# Fitting a nanobody to a Streptomyces helix-turn-helix protein

The surface this nanobody covers spans several helices and two loops of its target, a helix-turn-helix domain-containing protein from Streptomyces. One loop presents a proline and a tryptophan, the other a tyrosine between glycines, and charged residues lie around them.

Target sequence: MRDALERLHTQPEHPWTTETLAVATSVSRATLSRRFRSVLGQTPGAYVTQWRIDLASVRLRDTDEPVESISGAVGYGSPHAFSRAFGRVRGTTPDGRPPAPPAGRRSAPRPRWRR

Starting nanobody: QVQLQESGGGLVQSGGSLRLSCAASRNSFSDYIMGWYRQAPGNQRELVASILNTGSAIYVDSVKGRFTISRDIAENTVYLQMNSLNPEDTAVYYCKGVEIDDDEGPDYWGKGTQVTVSS

Backbone model:
């Protein structure tokens, strides 16, 4: 459990899934999932997504970095995938920290913006 | 839905090299974590390598330094360059895709390609 959390907290850009994290920590996929559900109340995949978005949210608030740079640093190579994950975790688009325009289904990357 | 098709398998002598390809049938798989797995006779299917659309990759220890996973987002293709092959690498190799944020969602598997390494 502790080893899994340390890896994903320090290396959010790695291709983490329940399976790859289980392999990296030398535990079964089933054991890892059970521990995450019992201790954290969520799947390993859901936790990774939440952590990536929490880190991204802090950087969006505290820096002038472009959204594309922040999204890549937390493991998203696609602005579309990042925006979807952000919406699921935060309930807004990345630019919704100020009021955000509606995101289209296959929208182009959002313009640079800053709070 | 993603359909995956592996190619590039075959027979190679020990010490040789092969390059596997995995073509995706969708417009894009940039939202997917892609990976290569292998299954030798009598064994469970095991991870070989995995890659994000950012190029960030992870490898199991038995292939580090010998295998390289890469992807071409524009061509919807993932590659596995396999160097310094030995008979223990003999297996059916499978390509797998999982959406980056849907670990509980469906896994997409290819049909597999046979790699046979002779001594």
């Amino acid at each position: 459990m502790r080893d899994a959390l340390e890896r994903l907290h320090t290396q959010p850009e790695h291709p983490w899934t329940t399976e790859t994290l289980a392999v990296a920590t030398s535990v079964s996929r089933a054991t890892l999932s059970r521990r995450f559900r019992s201790v954290l109340g969520q799947t390993p995949g859901a936790y990774v997504t939440q952590w990536r978005i929490d880190l991204a949210s802090v950087r969006l608030r505290d820096t002038d970095e472009p959204v594309e740079s922040i999204s890549g640093a937390v493991g998203y190579g696609s602005p579309h995938a990042f925006s979807r994950a952000f919406g699921r975790v935060r309930g807004t688009t990345p630019d919704g920290r100020p009021p955000a325009p509606p995101a289209g289904r296959r929208s182009a990357p959002r313009p640079r913006w800053r709070r | 839905q993603v359909q995956l098709q592996e190619s590039g398998g075959g027979l190679v002598q020990s010490g040789g090299s092969l390059r596997l390809s995995c073509a995706a049938s969708r417009n894009s798989f940039s939202d997917y974590i892609m990976g290569w797995y292998r299954q030798a006779p009598g064994n469970q299917r095991e991870l070989v390598a995995s890659i994000l659309n950012t190029g960030s990759a992870i490898y199991v220890d038995s292939v580090k330094g010998r295998f390289t996973i890469s992807r071409d987002i524009a061509e919807n293709t993932v590659y596995l360059q396999m160097n310094s092959l030995n008979p223990e690498d003999t297996a059916v190799y499978y390509c797998k895709g999982v959406e980056i944020d849907d670990d509980e969602g469906p896994d997409y598997w290819g049909k597999g390609t046979q790699v046979t390494v002779s001594s």

Structures and outcomes alike are computed predictions, with nothing measured in a lab. Each candidate carries swaps in the binder and is compared with the reference, meaning the best design so far. Numbering is sequential along each chain and follows no antibody scheme.

## I100Y/D103G

How does I100Y/D103G affect the binder's affinity for the target?

Result: Predicted affinity decreases sharply.

In the starting CDR3, I100 rests against target Y76, while D103 hydrogen-bonds to target T18 and touches T17 and G45. The candidate cannot be placed reliably. Tyrosine may crowd its site, or glycine may remove an anchor and loosen the loop.

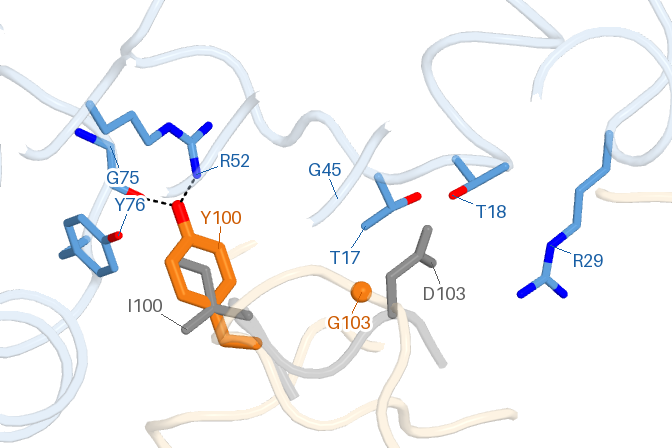
I100Y/D103G near target T17, T18, G45 and Y76, with old side chains gray, new ones orange and target residues blue. These views use one predicted model apiece and draw its polar contacts as dashes; only those that persist from model to model count as bonds in the text.

## I33T/T54I

Would I33T/T54I be considered an affinity-maturing change?

Result: Yes, it is predicted to mature affinity.

In CDR1, the smaller threonine keeps position 33 against target P15 and T17. In CDR2, isoleucine at 54 retains target G75 and trades Y76 for E13, which binder S56 now also leans on. A nonpolar side chain may fit well between the target's loops, though neither swap is tested alone. Both carry forward.

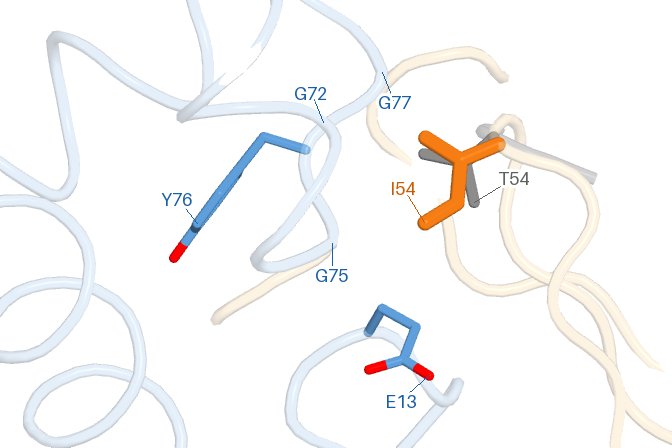
T54I beside target E13, G75 and Y76.

## T33I/S56H

Could you tell me whether T33I/S56H loses or gains affinity relative to the reference?

Result: It loses a great deal of predicted affinity.

Binder T33 lies against target P15 and T17, and binder S56 hydrogen-bonds to the backbone of target E13. The candidate has no dependable pose, so contacts cannot show whether the restored isoleucine or the bulkier histidine is responsible.

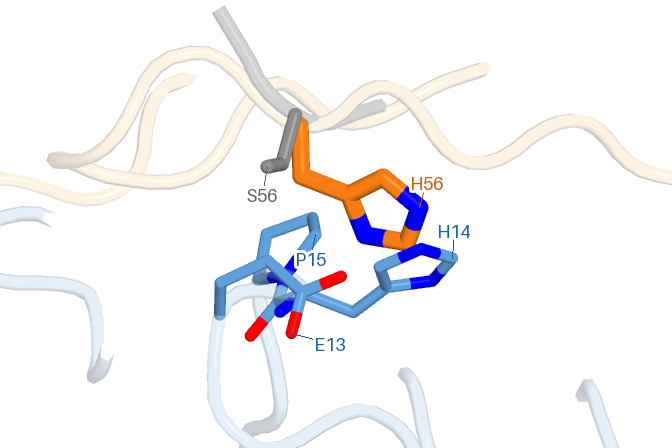
S56H laid onto the earlier design's pose, beside target E13, H14 and P15.

## I54N/E104R

What effect does I54N/E104R have on affinity?

Result: Modelled affinity falls steeply.

Binder I54 sits against target E13 and G75, whereas E104 in CDR3 has no lasting partner. No convincing complex emerges after the swaps. Lost nonpolar contact could matter, as could a charge reversal facing an arginine-rich target.

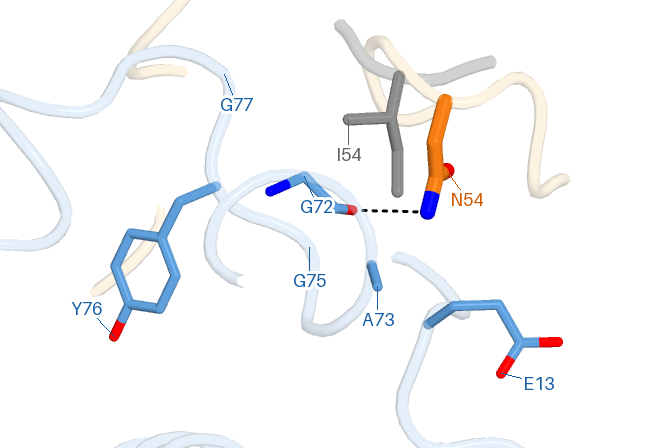
I54N near target E13, G72 and G75.

## L52N/N53G/D103W

Does L52N/N53G/D103W count as affinity maturation?

Result: Yes, computed affinity improves.

Tryptophan at 103 gives up aspartate's hydrogen bonds to target T18 but spreads across target W16, T17, T18, P44, G45 and V48, a patch that plausibly suits a broad ring. Binder V98 also reaches target T17.

In CDR2, N52 keeps target P15 and exchanges contact with H14 and G75 for a hydrogen bond to the E13 backbone. Binder G53 only grazes target G77. The swaps share the credit, and all enter the reference.

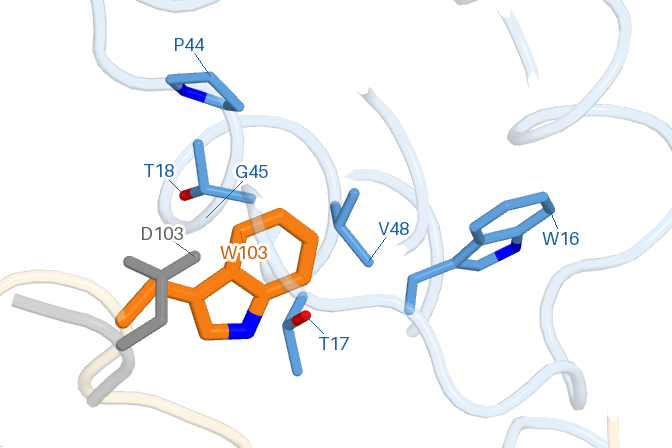
D103W among target W16, T17, T18, P44, G45 and V48.

## T33M/W103Q

Does T33M/W103Q lose or gain affinity against the reference?

Result: A large loss is predicted.

Glutamine at 103 hydrogen-bonds to the target's W16 backbone and touches T17, but leaves T18, P44, G45 and V48. Methionine at 33 shifts from target T17 to W16. Binder D101 gains a salt bridge with target R84 while losing its bond to T49. The new polar contacts apparently cannot replace the ring's coverage.

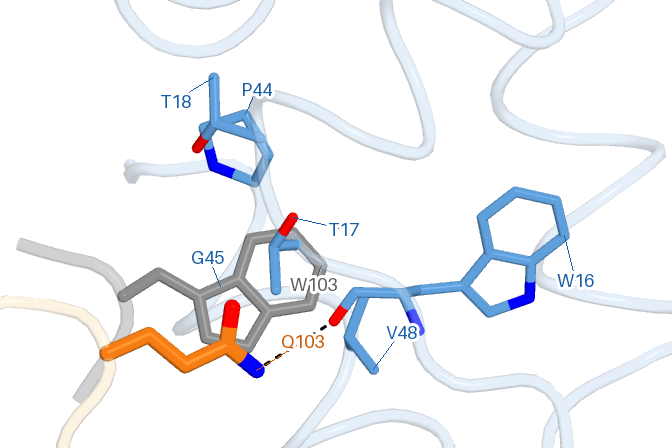
W103Q beside target W16, T17, P44 and V48.

## S50L/S56N

How does affinity respond to S50L/S56N?

Result: Predicted affinity decreases.

Binder N56 gains a hydrogen bond to the target's E13 backbone. Leucine at 50, however, meets target T20 where serine met P15, and the binder's framework L47 loses target T20 and V23. The larger side chain may displace a useful neighbour.

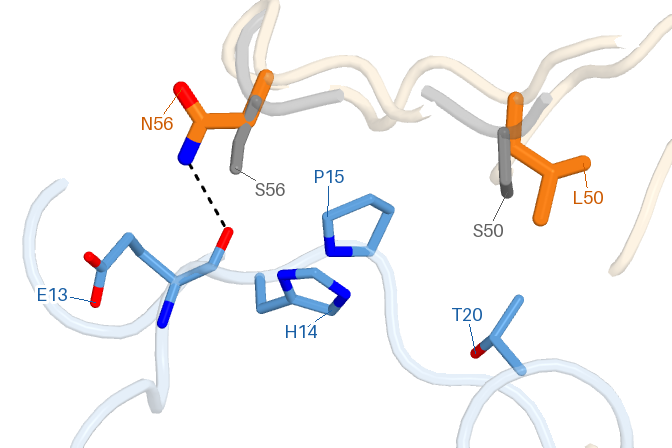
S50L/S56N near target E13, P15 and T20.

## D31E/G53D/I54T

Would D31E/G53D/I54T mature affinity?

Result: No, it erodes predicted affinity.

Binder E31 adds a salt bridge to target R84, binder D53 hydrogen-bonds to the backbone of target G77 and S78, and binder T54 adds target Y76 to G72 and G75. These gains do not explain the decline, although burying polar groups can cost more than their bonds repay.

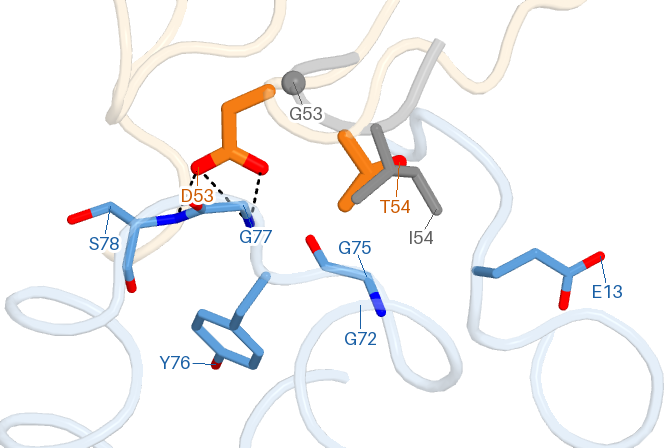
G53D/I54T along target G75, Y76, G77 and S78.

## I54L/S56E/K96H

Could you say whether I54L/S56E/K96H gains or loses affinity?

Result: It loses heavily in the prediction.

Histidine at 96 in CDR3 forfeits lysine's salt bridge with target E19, and glutamate at 56 brings a negative charge close to target E13. Leucine at 54 extends to target Y76 and G77, but the two electrostatic changes probably outweigh any benefit.

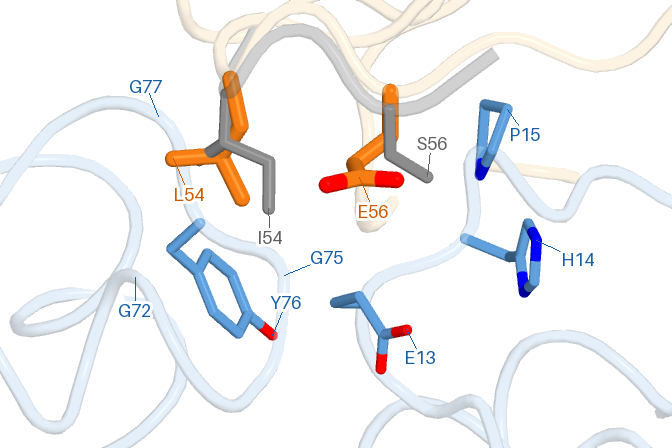
I54L/S56E near target E13, G75, Y76 and G77.

## A57L/W103S

What does A57L/W103S do to affinity?

Result: Computed affinity drops sharply.

Serine at 103 merely brushes target G45, vacating the patch that tryptophan covers. Binder position 57 stays at the fringe near target P15 with either side chain, so the missing ring is the likelier cause.

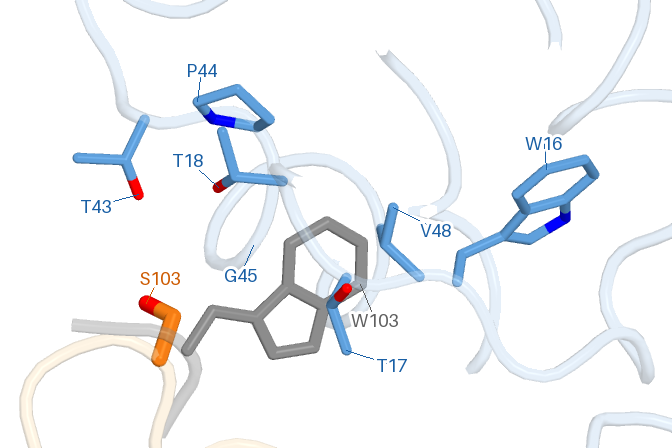
W103S beside target W16, P44, G45 and V48.

## N52K/D101E

Is N52K/D101E an affinity-maturing change?

Result: No, it severely erodes modelled affinity.

In the reference, N52 hydrogen-bonds to the target's E13 backbone, and D101 to target T49 and Y76. Both replacements are longer and might overshoot those partners, but the candidate yields no trustworthy pose in which to check.

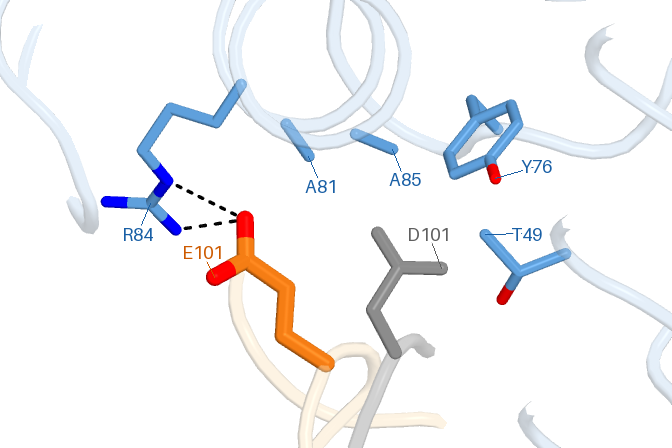
D101E near target T49, Y76 and R84.

## T33S/V98Q

Is affinity lost or gained with T33S/V98Q?

Result: Much predicted affinity is lost.

Binder T33 and V98 both press on target T17, with the threonine also covering target P15. Serine and glutamine only skim these residues. Short, branched side chains seem to fill this space better.

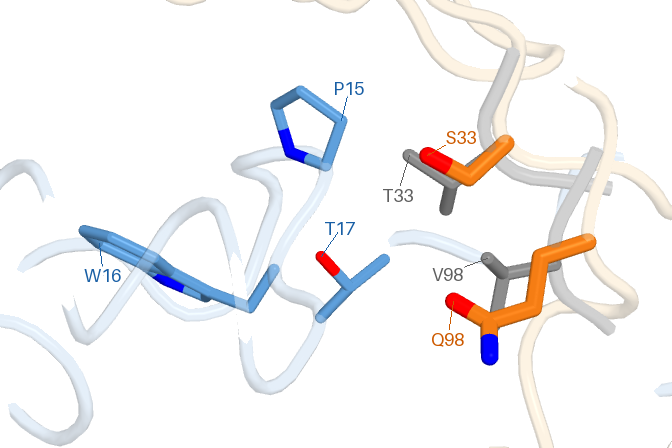
T33S/V98Q beside target P15, W16 and T17.

## S30T/D31K

How does S30T/D31K change affinity?

Result: Predicted affinity decreases greatly.

In CDR1, D31 hydrogen-bonds to target S78 and touches A81. Lysine holds neither contact, and the binder shifts position, perhaps repelled by target R84. Binder residue 30 makes only glancing contact with target G77 and S78, before and after.

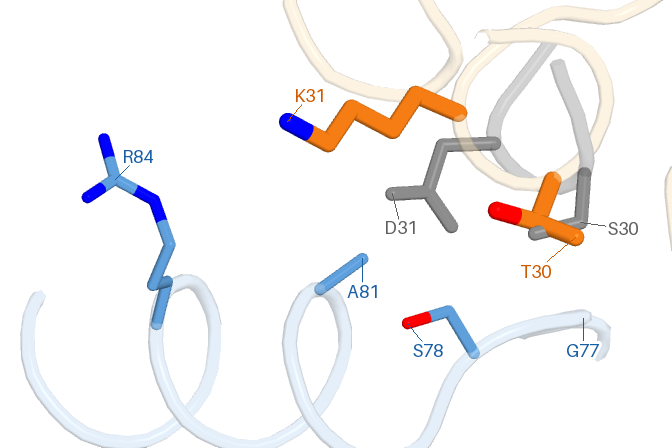
S30T/D31K near target G77, S78, A81 and R84.

## D31H/S56K/A57S

Would D31H/S56K/A57S qualify as affinity maturation?

Result: No, predicted affinity stays about flat.

Histidine at 31 preserves the hydrogen bond to target S78 and the contact with A81, suggesting that a negative charge is dispensable here. Binder K56 meets target E13, while binder S57 remains marginal. The reference is unchanged.

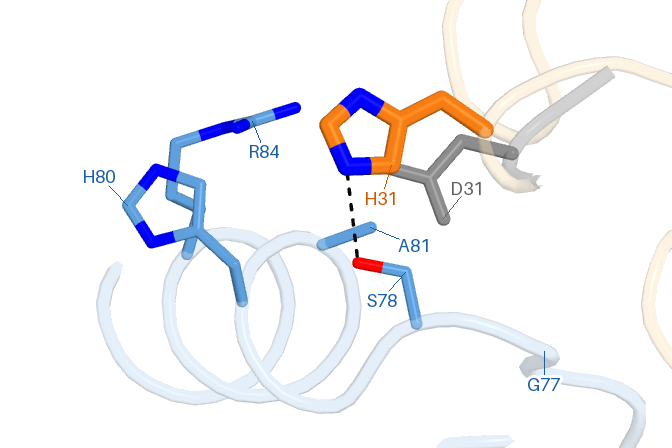
D31H beside target S78, H80, A81 and R84.

## N52L/I100V

Can you tell me whether N52L/I100V loses or gains affinity?

Result: It is expected to lose substantially.

Valine at 100 still touches target Y76. Leucine at 52 keeps target P15 and reaches G75, but cannot form asparagine's bond to the E13 backbone. Binder I54 also loses target G72 and G75, so leucine may be competing with it for space.

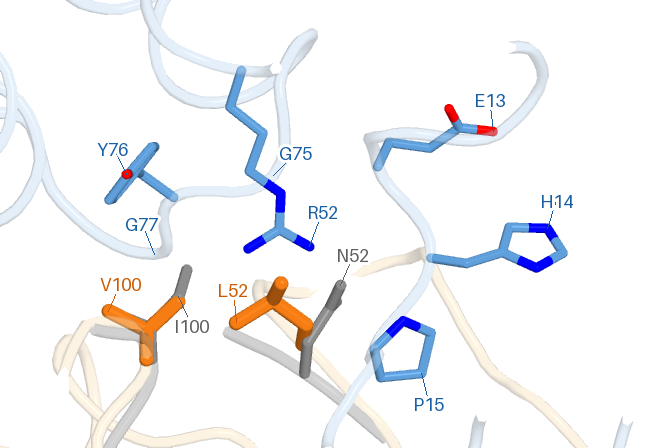
N52L/I100V near target E13, P15, G75 and Y76.

## I51M/I54H/A57F

What is the effect of I51M/I54H/A57F on affinity?

Result: Modelled affinity decreases.

Histidine at 54 hydrogen-bonds to the target's G72 backbone but gives up isoleucine's contact with G75, possibly a poor exchange. Binder positions 51 and 57 scarcely reach the target either way, though they could affect the shape of CDR2.

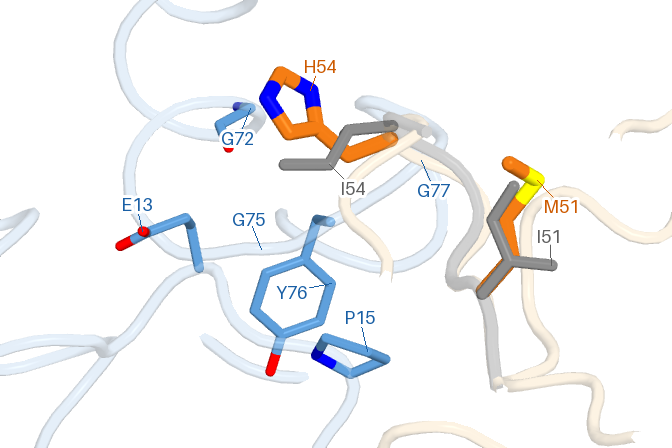
I51M/I54H near target P15, G72 and G75.

## S28D/I58F

Does S28D/I58F mature affinity?

Result: Yes, predicted affinity rises.

Phenylalanine at 58 in CDR2 keeps target P15 and T20, lets go of H14 and adds V23 and A24, a nonpolar helix surface suited to an aromatic ring. Binder residue 28 has no stable contact before or after, so the ring is the likelier contributor, although a longer-range charge effect remains possible. Both swaps carry forward.

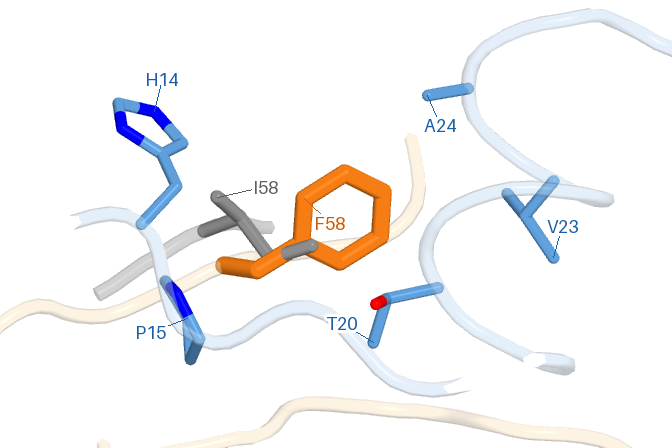
I58F beside target P15, T20, V23 and A24.

## I51L/N52L/E99H

Relative to the reference, does I51L/N52L/E99H gain or lose affinity?

Result: It loses computed affinity by a wide margin.

Leucine at 52 again sacrifices the bond to the target's E13 backbone and reaches G75, while binder I54 loses target E13 and G75. Binder S56 picks up a bond to that backbone, apparently without compensating. Binder positions 51 and 99 make little or no contact in either design.

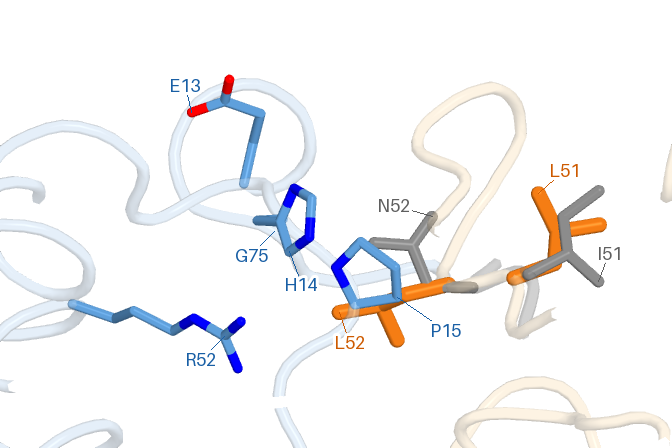
I51L/N52L near target E13, P15 and G75.

## T33V/I54T/W103D

How is affinity affected by T33V/I54T/W103D?

Result: Predicted affinity falls sharply.

Aspartate at 103 recovers its hydrogen bonds to target T18 but abandons W16, P44, G45 and V48. Binder V33 keeps threonine's contacts, and binder T54 loses target E13. Reduced packing, especially at 103, is the likely explanation.

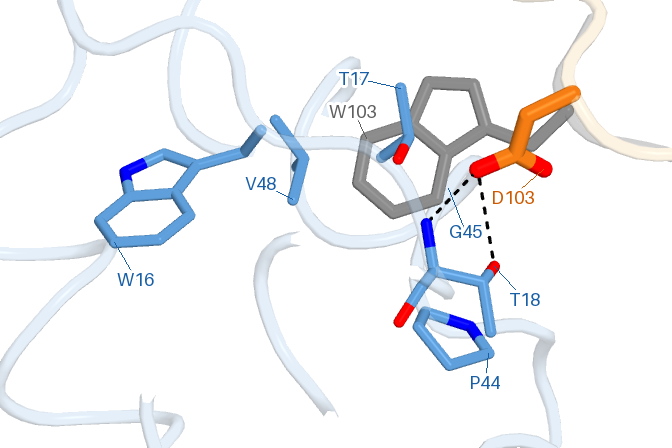
W103D among target W16, T18, P44, G45 and V48.

## What does this target want from a binder?

The best design overall carries S28D/I33T/L52N/N53G/T54I/I58F/D103W. Its interface is modelled with confidence, and its predicted affinity is far above that of the start.

Final nanobody: QVQLQESGGGLVQSGGSLRLSCAASRNDFSDYTMGWYRQAPGNQRELVASINGIGSAFYVDSVKGRFTISRDIAENTVYLQMNSLNPEDTAVYYCKGVEIDDWEGPDYWGKGTQVTVSS

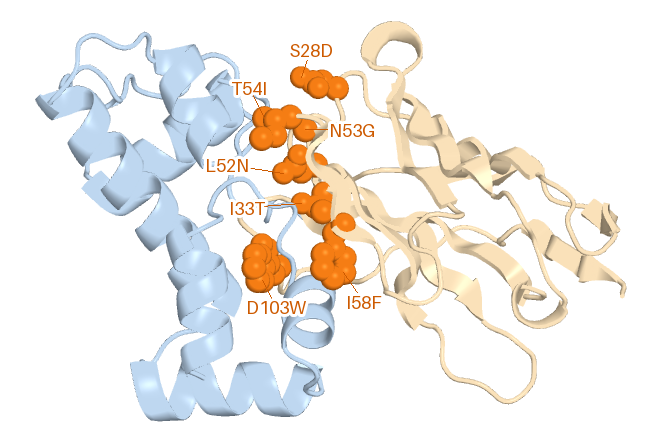
The whole final complex, with the target pale blue, the binder pale orange and side chains that differ from the start as orange spheres.

The predictions favor aromatic rings on two patches: binder W103 across target W16 to T18, P44, G45 and V48, and binder F58 against target P15, T20, V23 and A24. They also favor branched side chains, with binder T33 and V98 at target T17, binder I54 at target G72 and G75, binder I100 at target Y76, and framework L47 at target T20 and V23.

The favored polar residues have specific partners. Binder N52 bonds to the target's E13 backbone, binder D101 to target T49 and Y76, and binder K96 pairs with target E19. Binder position 31 appears to need a hydrogen bond to target S78, from aspartate or histidine, and the final aspartate also pairs with target R84.

The predictions disfavor small or polar replacements at binder position 103, leucine at 50 or 52, lysine at 31 and an acid at 56. Because every candidate combines swaps, these preferences are inferences. Across them, extra hydrogen bonds tend not to raise predicted affinity when they come at the expense of close packing.